Mutations in a minibinder designed against a phage tail assembly chaperone

The target was the phage XkdN-like tail assembly chaperone protein (TAC).

Target sequence: MSKTEIIGQATPEQIQEWKGKNGGVIFKITVTDKEEKKHVCYLRKPRRKDISAASVAARVDQLKFNETLMRQCWLGGDPEIRTDDDLFLAASGQVADIVEVAEAELEKL

Starting binder sequence: ESLLQRGLRRVVEVAREKDTAAEKREAMNAAAQEFVDEFEREGQDKAEIIFAARVSKLMAEILANN

Folding the sequences together gives this model.
Amino acid sequence: MSKTEIIGQATPEQIQEWKGKNGGVIFKITVTDKEEKKHVCYLRKPRRKDISAASVAARVDQLKFNETLMRQCWLGGDPEIRTDDDLFLAASGQVADIVEVAEAELEKL
Amino acid sequence: ESLLQRGLRRVVEVAREKDTAAEKREAMNAAAQEFVDEFEREGQDKAEIIFAARVSKLMAEILANN
């Protein structure tokens, strides 16, 4: 196996299927582990219900906001990103960026 | 300075005043709750959502560095 192998990589056909079912836009999160291997997952755009669930979870603990969004919007990829503490913490920053993009798009109309 | 900017700065400030990851997490959660309440009081729903996502990221970064 080459060091360029990406764990959780979807096929182009799967990606097109997800895009077709989710309004043409999906998000890919890539994180690198301590052994320099890459792990990927794919999320659909958050809906109001997903954001609401994350906000409720955040009232208990702010760390749970991004965790809940990742779970709610999950299309596929390496499930270790949600279960391994180091992978999850690395992915959490990209989840925040996705939220900011989604909110900016909602303001357009 | 916006409420969002003040809230983010405050969360960082309270974390810096603590020594352990557990203390930082507790302080950040308490400060965040005060600002969430104020976002809701002022009807700033979008800013509240962005605030929650950014605090979650900051908390994850702090915990990863302990």
């Amino acid at each position: 196996m080459s060091k360029t192998e990406i764990i959780g990589q979807a096929t182009p056909e799967q990606i097109q299927e997800w895009k077709g079912k989710n309004g043409g836009v999906i998000f890919k999160i890539t994180v690198t582990d301590k052994e320099e291997k890459k792990h990927v997952c794919y999320l659909r755009k958050p809906r109001r219900k997903d954001i609401s669930a994350a906000s409720v979870a955040a009232r208990v603990d702010q760390l749970k906001f991004n965790e809940t969004l990742m779970r709610q919007c999950w299309l596929g990829g390496d499930p270790e990103i949600r279960t391994d503490d180091d992978l999850f913490l690395a992915a959490s920053g990209q989840v925040a960026d996705i939220v900011e993009v989604a909110e900016a798009e909602l303001e357009k109309l | 300075e916006s409420l969002l900017q003040r809230g983010l700065r405050r969360v960082v400030e309270v974390a810096r005043e603590k020594d352990t990851a557990a203390e930082k997490r507790e302080a950040m959660n308490a400060a965040a709750q005060e600002f969430v309440d104020e976002f809701e009081r002022e009807g700033q729903d979008k800013a509240e959502i962005i605030f929650a996502a950014r605090v979650s990221k900051l908390m994850a970064e702090i915990l990863a560095n302990n």

All structures and binding effects described here were inferred by computation, not observed in experiments.

1. The first variant combined K46A, A60E and L63P in binder helix 3. In the starting design, Lys46 formed a salt bridge with target Glu107, Ala60 lay against target Leu89, and Leu63 met the target's own Leu63. Interaction was predicted to be strongly disfavoured, and the starting design remained the parent. No reliable binding arrangement emerged. Proline may have disrupted the helix, but the mutations were not tested separately.

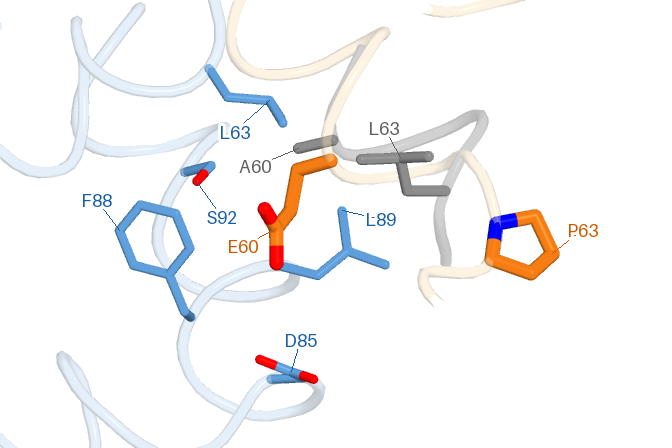
A60E and L63P near target Leu63, Phe88 and Leu89, with old side chains gray, new ones orange and target residues blue. Dashes in these pictures mark polar contacts in a single prediction; a bond that most other predictions lack is treated as absent in the text.

2. N29G removed a helix 2 side chain that hydrogen-bonded to target Asp61 and the backbone of target Gln62. The predicted result was a setback, and the parent was kept. Gly29 only grazed Gln62, and binder Ala32 lost its contact with that residue. The missing hydrogen bonds and glycine's flexibility probably both contributed.

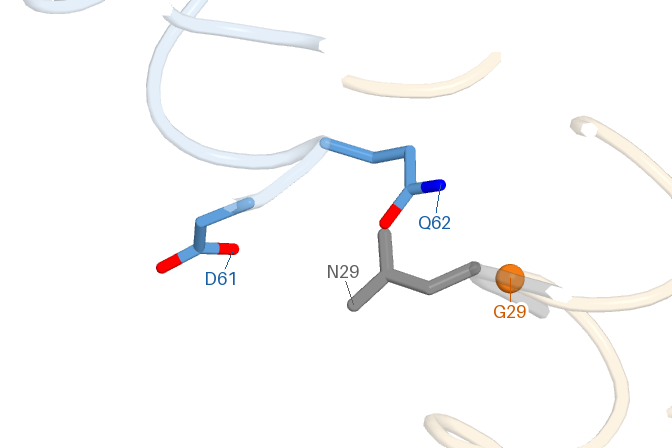
N29G beside target Asp61 and Gln62.

3. N29K replaced the same asparagine, the partner of target Asp61 and Gln62, with lysine. The substitution reduced predicted affinity and was dropped. The binder could not be placed with confidence. A positive charge might seem suited to Asp61, but the site appeared to prefer a short amide that can both donate and accept hydrogen bonds.

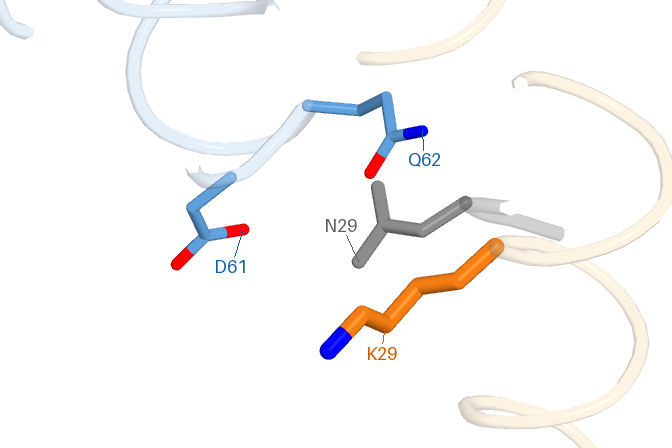
N29K beside target Asp61 and Gln62.

4. K57R changed a helix 3 lysine that rested on target Gly93 and Ala96. Under this variant, modelled interaction was favoured, and it became the parent. Arg57 touched only Gly93. Elsewhere, binder Lys46 and Glu61 gained contacts with target Glu103 and Leu89, respectively, while binder Ser56 lost a hydrogen bond to target Asn66. The benefit may have come from these shifts, since arginine's own contacts did not explain it.

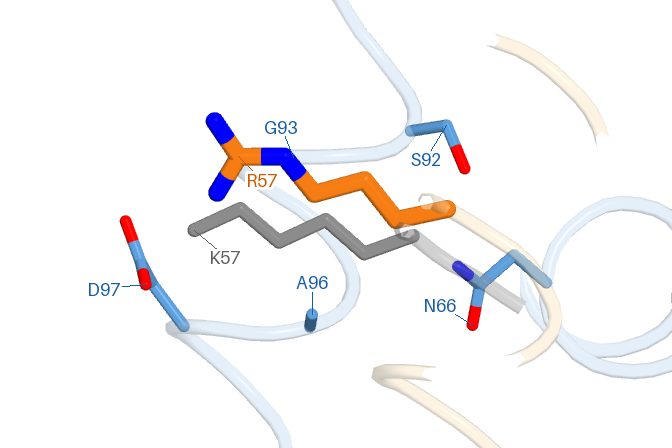
K57R near target Gly93, Ala96 and Asp97.

5. K46Y put an aromatic ring in place of the lysine lying against target Glu103 and Glu107. The change was computed to be about neutral and was not adopted. Tyr46 touched both glutamates. Binder Arg57 gained contact with target Ala96 and a salt bridge to target Asp97, while binder Glu61 left target Leu89. A positive charge at position 46 therefore seemed dispensable.

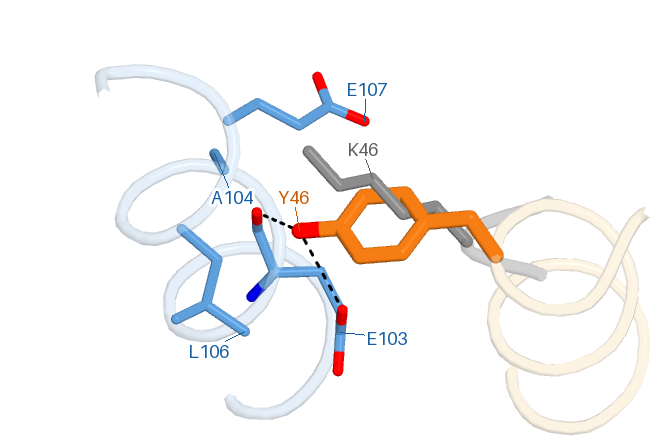
K46Y alongside target Glu103 and Glu107.

6. V36M lengthened a helix 2 residue that leaned on target Arg59. The substitution lowered expected affinity, so valine stayed. Met36 made only glancing contact with target Arg59 and Gln62, suggesting that the longer, more flexible chain found no snug place to settle.

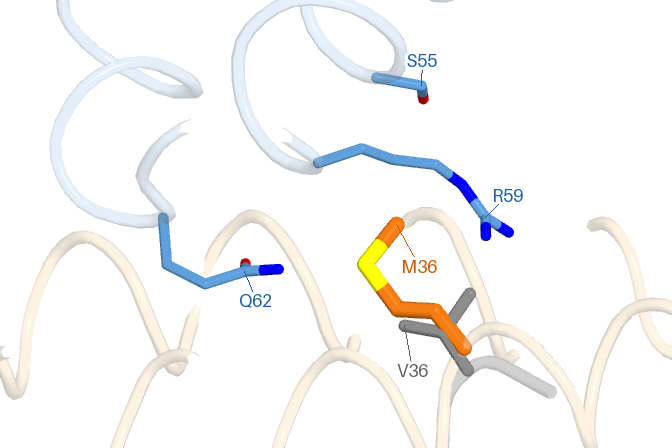
V36M near target Arg59 and Gln62.

7. K46R retained the charge of the lysine that contacted target Glu103 and Glu107. Binding was predicted to be disfavoured, and the parent stood. Arg46 formed a salt bridge with Glu103, hydrogen-bonded to its backbone and touched Glu107. Binder Arg54, Ser56 and Arg57 also gained contacts, but binder Ile50, Ala53 and Glu61 lost their respective links to target Glu100, Asn66 and Leu89. Those losses may have outweighed the gains.

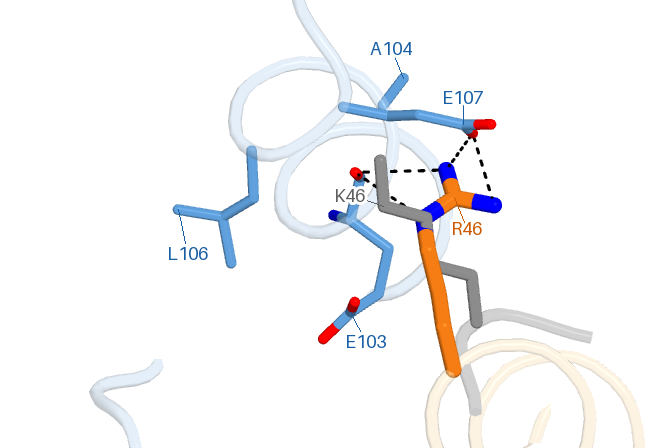
K46R alongside target Glu103 and Glu107.

8. R25K altered the helix 2 arginine that formed a salt bridge with target Asp61. The computed outcome was a setback, and arginine was retained. Lys25 preserved the bridge, but binder Asn29 lost its hydrogen bond to Asp61. Arginine's longer reach and broader head may have allowed both binder residues to engage the aspartate together.

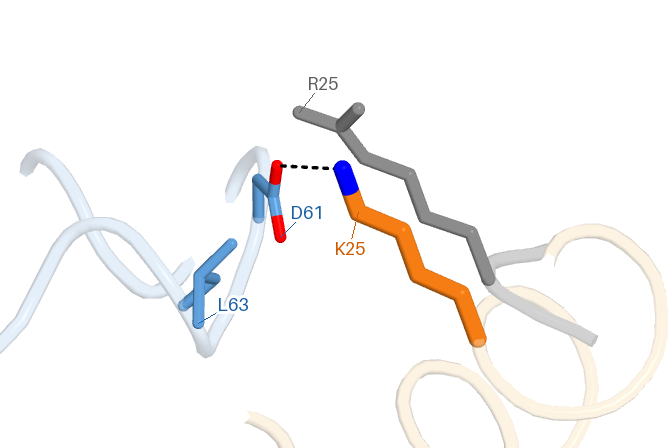
R25K near target Asp61 and Leu63.

9. K46R, A52L and R57S were made together in helix 3. In the parent, Lys46 touched target Glu103 and Glu107, Ala52 touched target Phe65, and Arg57 touched target Gly93. The substitutions greatly enhanced predicted affinity, and all three were carried forward. Arg46 bridged both glutamates, hydrogen-bonded to the Glu103 backbone and reached target Leu106. Leu52 covered target Ser55 and Phe65. Ser57 sat against Gly93 and hydrogen-bonded to target Asn66 and the backbone of target Ser92. Binder Val36 and Asp37 lost contact with target Arg59. Helix 3 may have fitted more closely, although this variant alone could not apportion the credit.

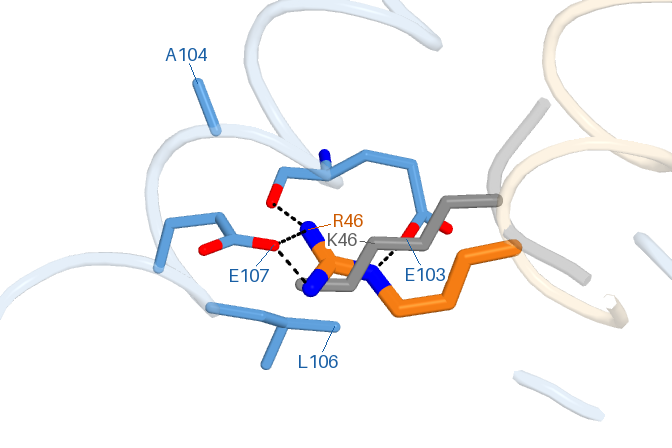
K46R with target Glu103, Leu106 and Glu107.

10. V55T, S57R and M59I changed the middle of helix 3. Val55 had contacted target Gln62, Ser57 target Asn66, Ser92 and Gly93, and Met59 target Gln62 and Leu63. Modelled interaction was disfavoured, and the variant was set aside. Thr55 and Ile59 kept the same partners, while Arg57 lay over target Gly93 and Ala96 and paired with target Asp97. Binder Gln33 and Asp37 engaged target Arg59, but binder Ala60 left target Leu89. The binder may have shifted, though no single mutation could be blamed.

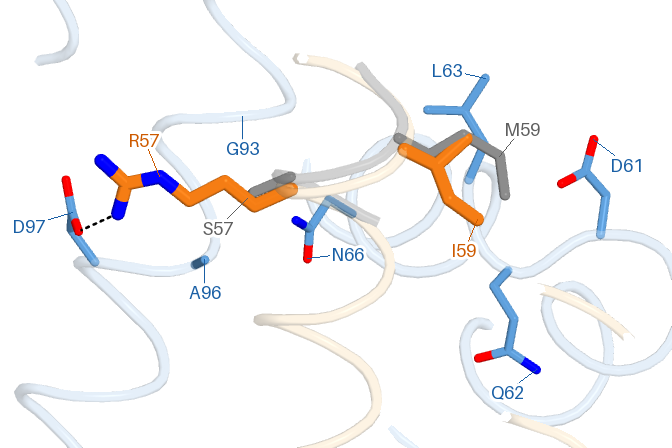
S57R and M59I near target Gln62, Leu63, Gly93 and Asp97.

11. S57R alone replaced the serine that contacted target Asn66, Ser92 and Gly93. The prediction was a large setback, so serine stayed. Arg57 again touched target Gly93 and Ala96 and formed a salt bridge with target Asp97, while binder Ile50 lost target Glu100. The bridge apparently could not repay the cost of a bulky residue so near the target helix. Size was not the whole explanation, however, since arginine had outperformed lysine in the starting design.

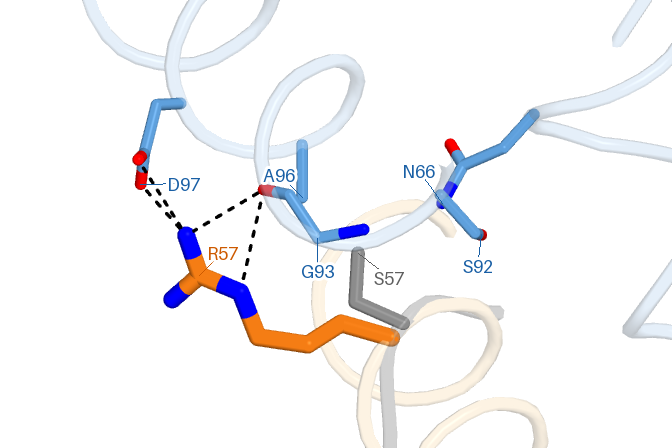
S57R near target Asn66, Ser92, Gly93 and Asp97.

12. V36Y enlarged a valine that had no stable target contact in this parent. The substitution reduced computed affinity and was not kept. Tyr36 rested on target Arg59 and hydrogen-bonded to target Gln62, but binder Arg46 lost its salt bridge to target Glu103. As with methionine, extra bulk here seemed to suit the overall fit poorly.

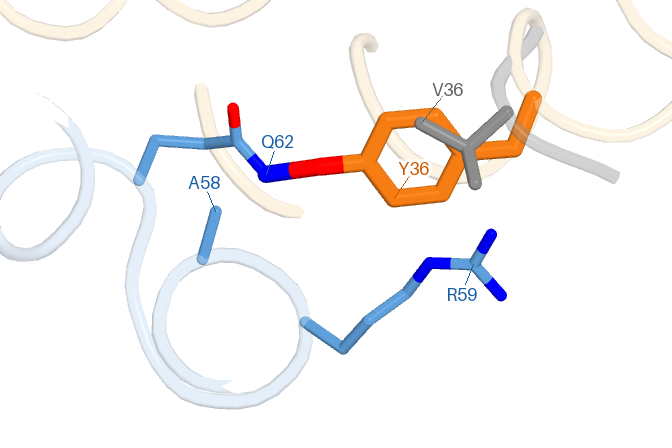
V36Y near target Ala58, Arg59 and Gln62.

13. This variant combined E40D, L52Y and A53R. Glu40 had paired with target Arg59, Leu52 had touched target Ser55 and Phe65, and Ala53 had nestled among target Phe65, Ala96 and Val99. Interaction was predicted to be strongly disfavoured, leaving the parent unchanged. Asp40 kept the salt bridge, and Tyr52 added contacts with target Ala58, Arg59 and Gln62. Arg53 exchanged Ala96 for target Glu100, while binder Arg46 and Ile50 lost contacts with the target's glutamates. A large charged residue in alanine's hydrophobic niche was a plausible cause, but it was not isolated.

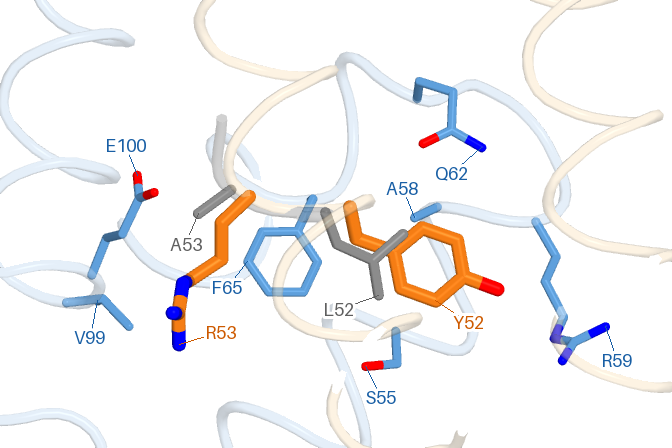
A53R and L52Y among target Ser55, Arg59, Phe65, Val99 and Glu100.

14. R46K restored lysine where arginine engaged target Glu103, Leu106 and Glu107. The modelled change was roughly neutral, and Arg46 was retained. Lys46 kept the hydrogen bond to the Glu103 backbone and the salt bridge to Glu107, although binder Ile50 lost contact with Glu103. This suggested that the gain in variant 9 came mainly from positions 52 and 57.

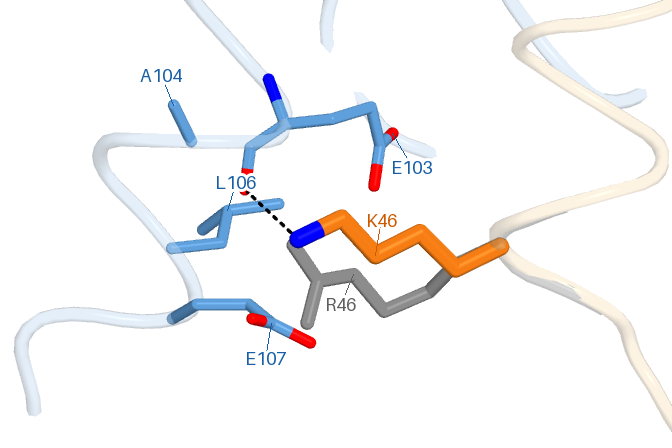
R46K with target Glu103, Leu106 and Glu107.

15. L52K replaced the leucine lying against target Ser55 and Phe65. The substitution enhanced predicted affinity, and the variant became the parent. Lys52 stayed against Phe65 and hydrogen-bonded to Ser55, while binder Met59 lost contact with target Gln62. Lysine probably suited this mixed surface by offering a hydrocarbon stem to the ring and an amine to the hydroxyl.

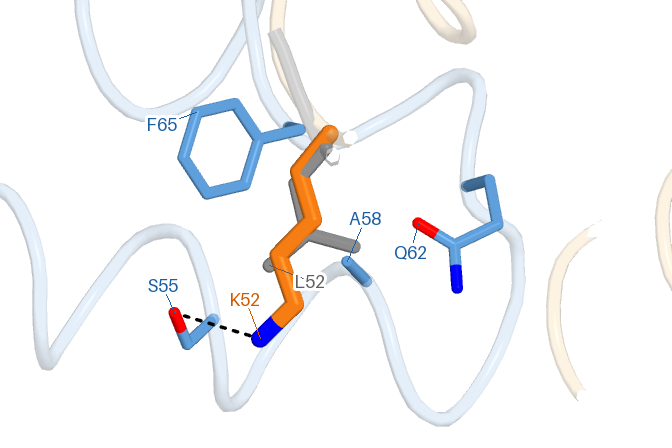
L52K beside target Ser55 and Phe65.

16. S57A removed the hydroxyl of a serine that now touched target Ser92 and hydrogen-bonded to the backbone of target Gly93. Predicted interaction was essentially unaffected, and the parent was kept. Ala57 retained only the Ser92 contact, implying that serine's small size mattered more than its hydrogen bond.

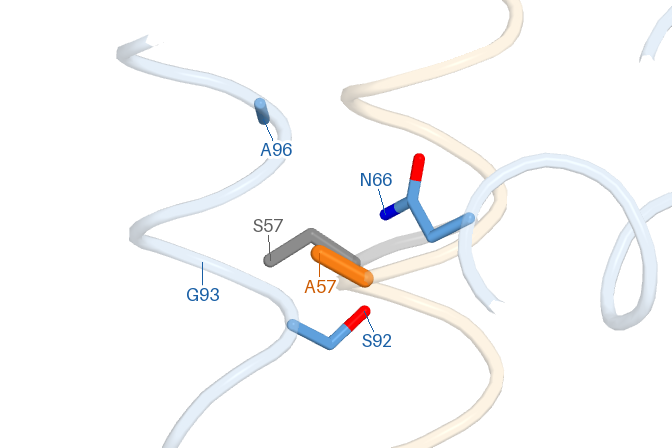
S57A beside target Ser92 and Gly93.

The best design was variant 15, which differed from the start by K46R, A52K and K57S. It was predicted to bind far better than the starting design, and its interface was modelled with confidence.

Final binder sequence: ESLLQRGLRRVVEVAREKDTAAEKREAMNAAAQEFVDEFEREGQDRAEIIFKARVSSLMAEILANN

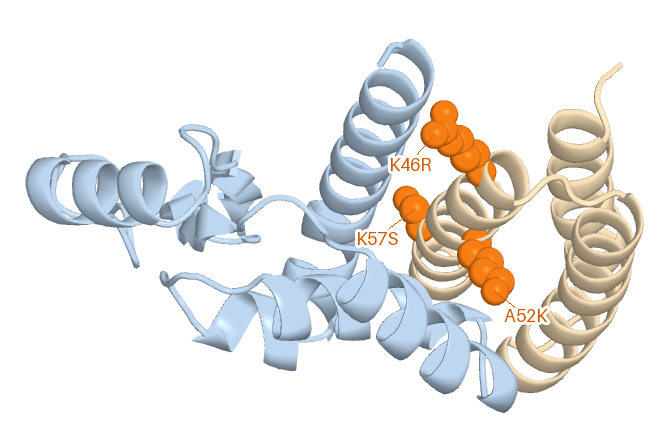
The final complex, with the target pale blue, the binder pale orange and the side chains changed by K46R, A52K and K57S as orange spheres.

Overall, the predictions favoured an interface carried by binder helix 3. They preferred a small residue, serine or alanine, at position 57, and at position 52 a long chain with a polar tip to serve both target Phe65 and Ser55. Position 46 accepted lysine, tyrosine or arginine against target Glu103 and Glu107, depending on the surrounding sequence. In the final model, binder Ile49, Ala53, Met59, Leu63 and Ala64 covered hydrophobic target residues, Arg54 paired with target Asp97 and Glu100, and Ser56 bonded to the target backbone, although none of these was mutated alone. On binder helix 2, the predictions favoured Arg25 and Asn29 at target Asp61 and a compact valine at position 36. They argued against enlarging position 36 or returning arginine to position 57 and, less certainly, against charged residues at positions 53 and 60 or proline in helix 3.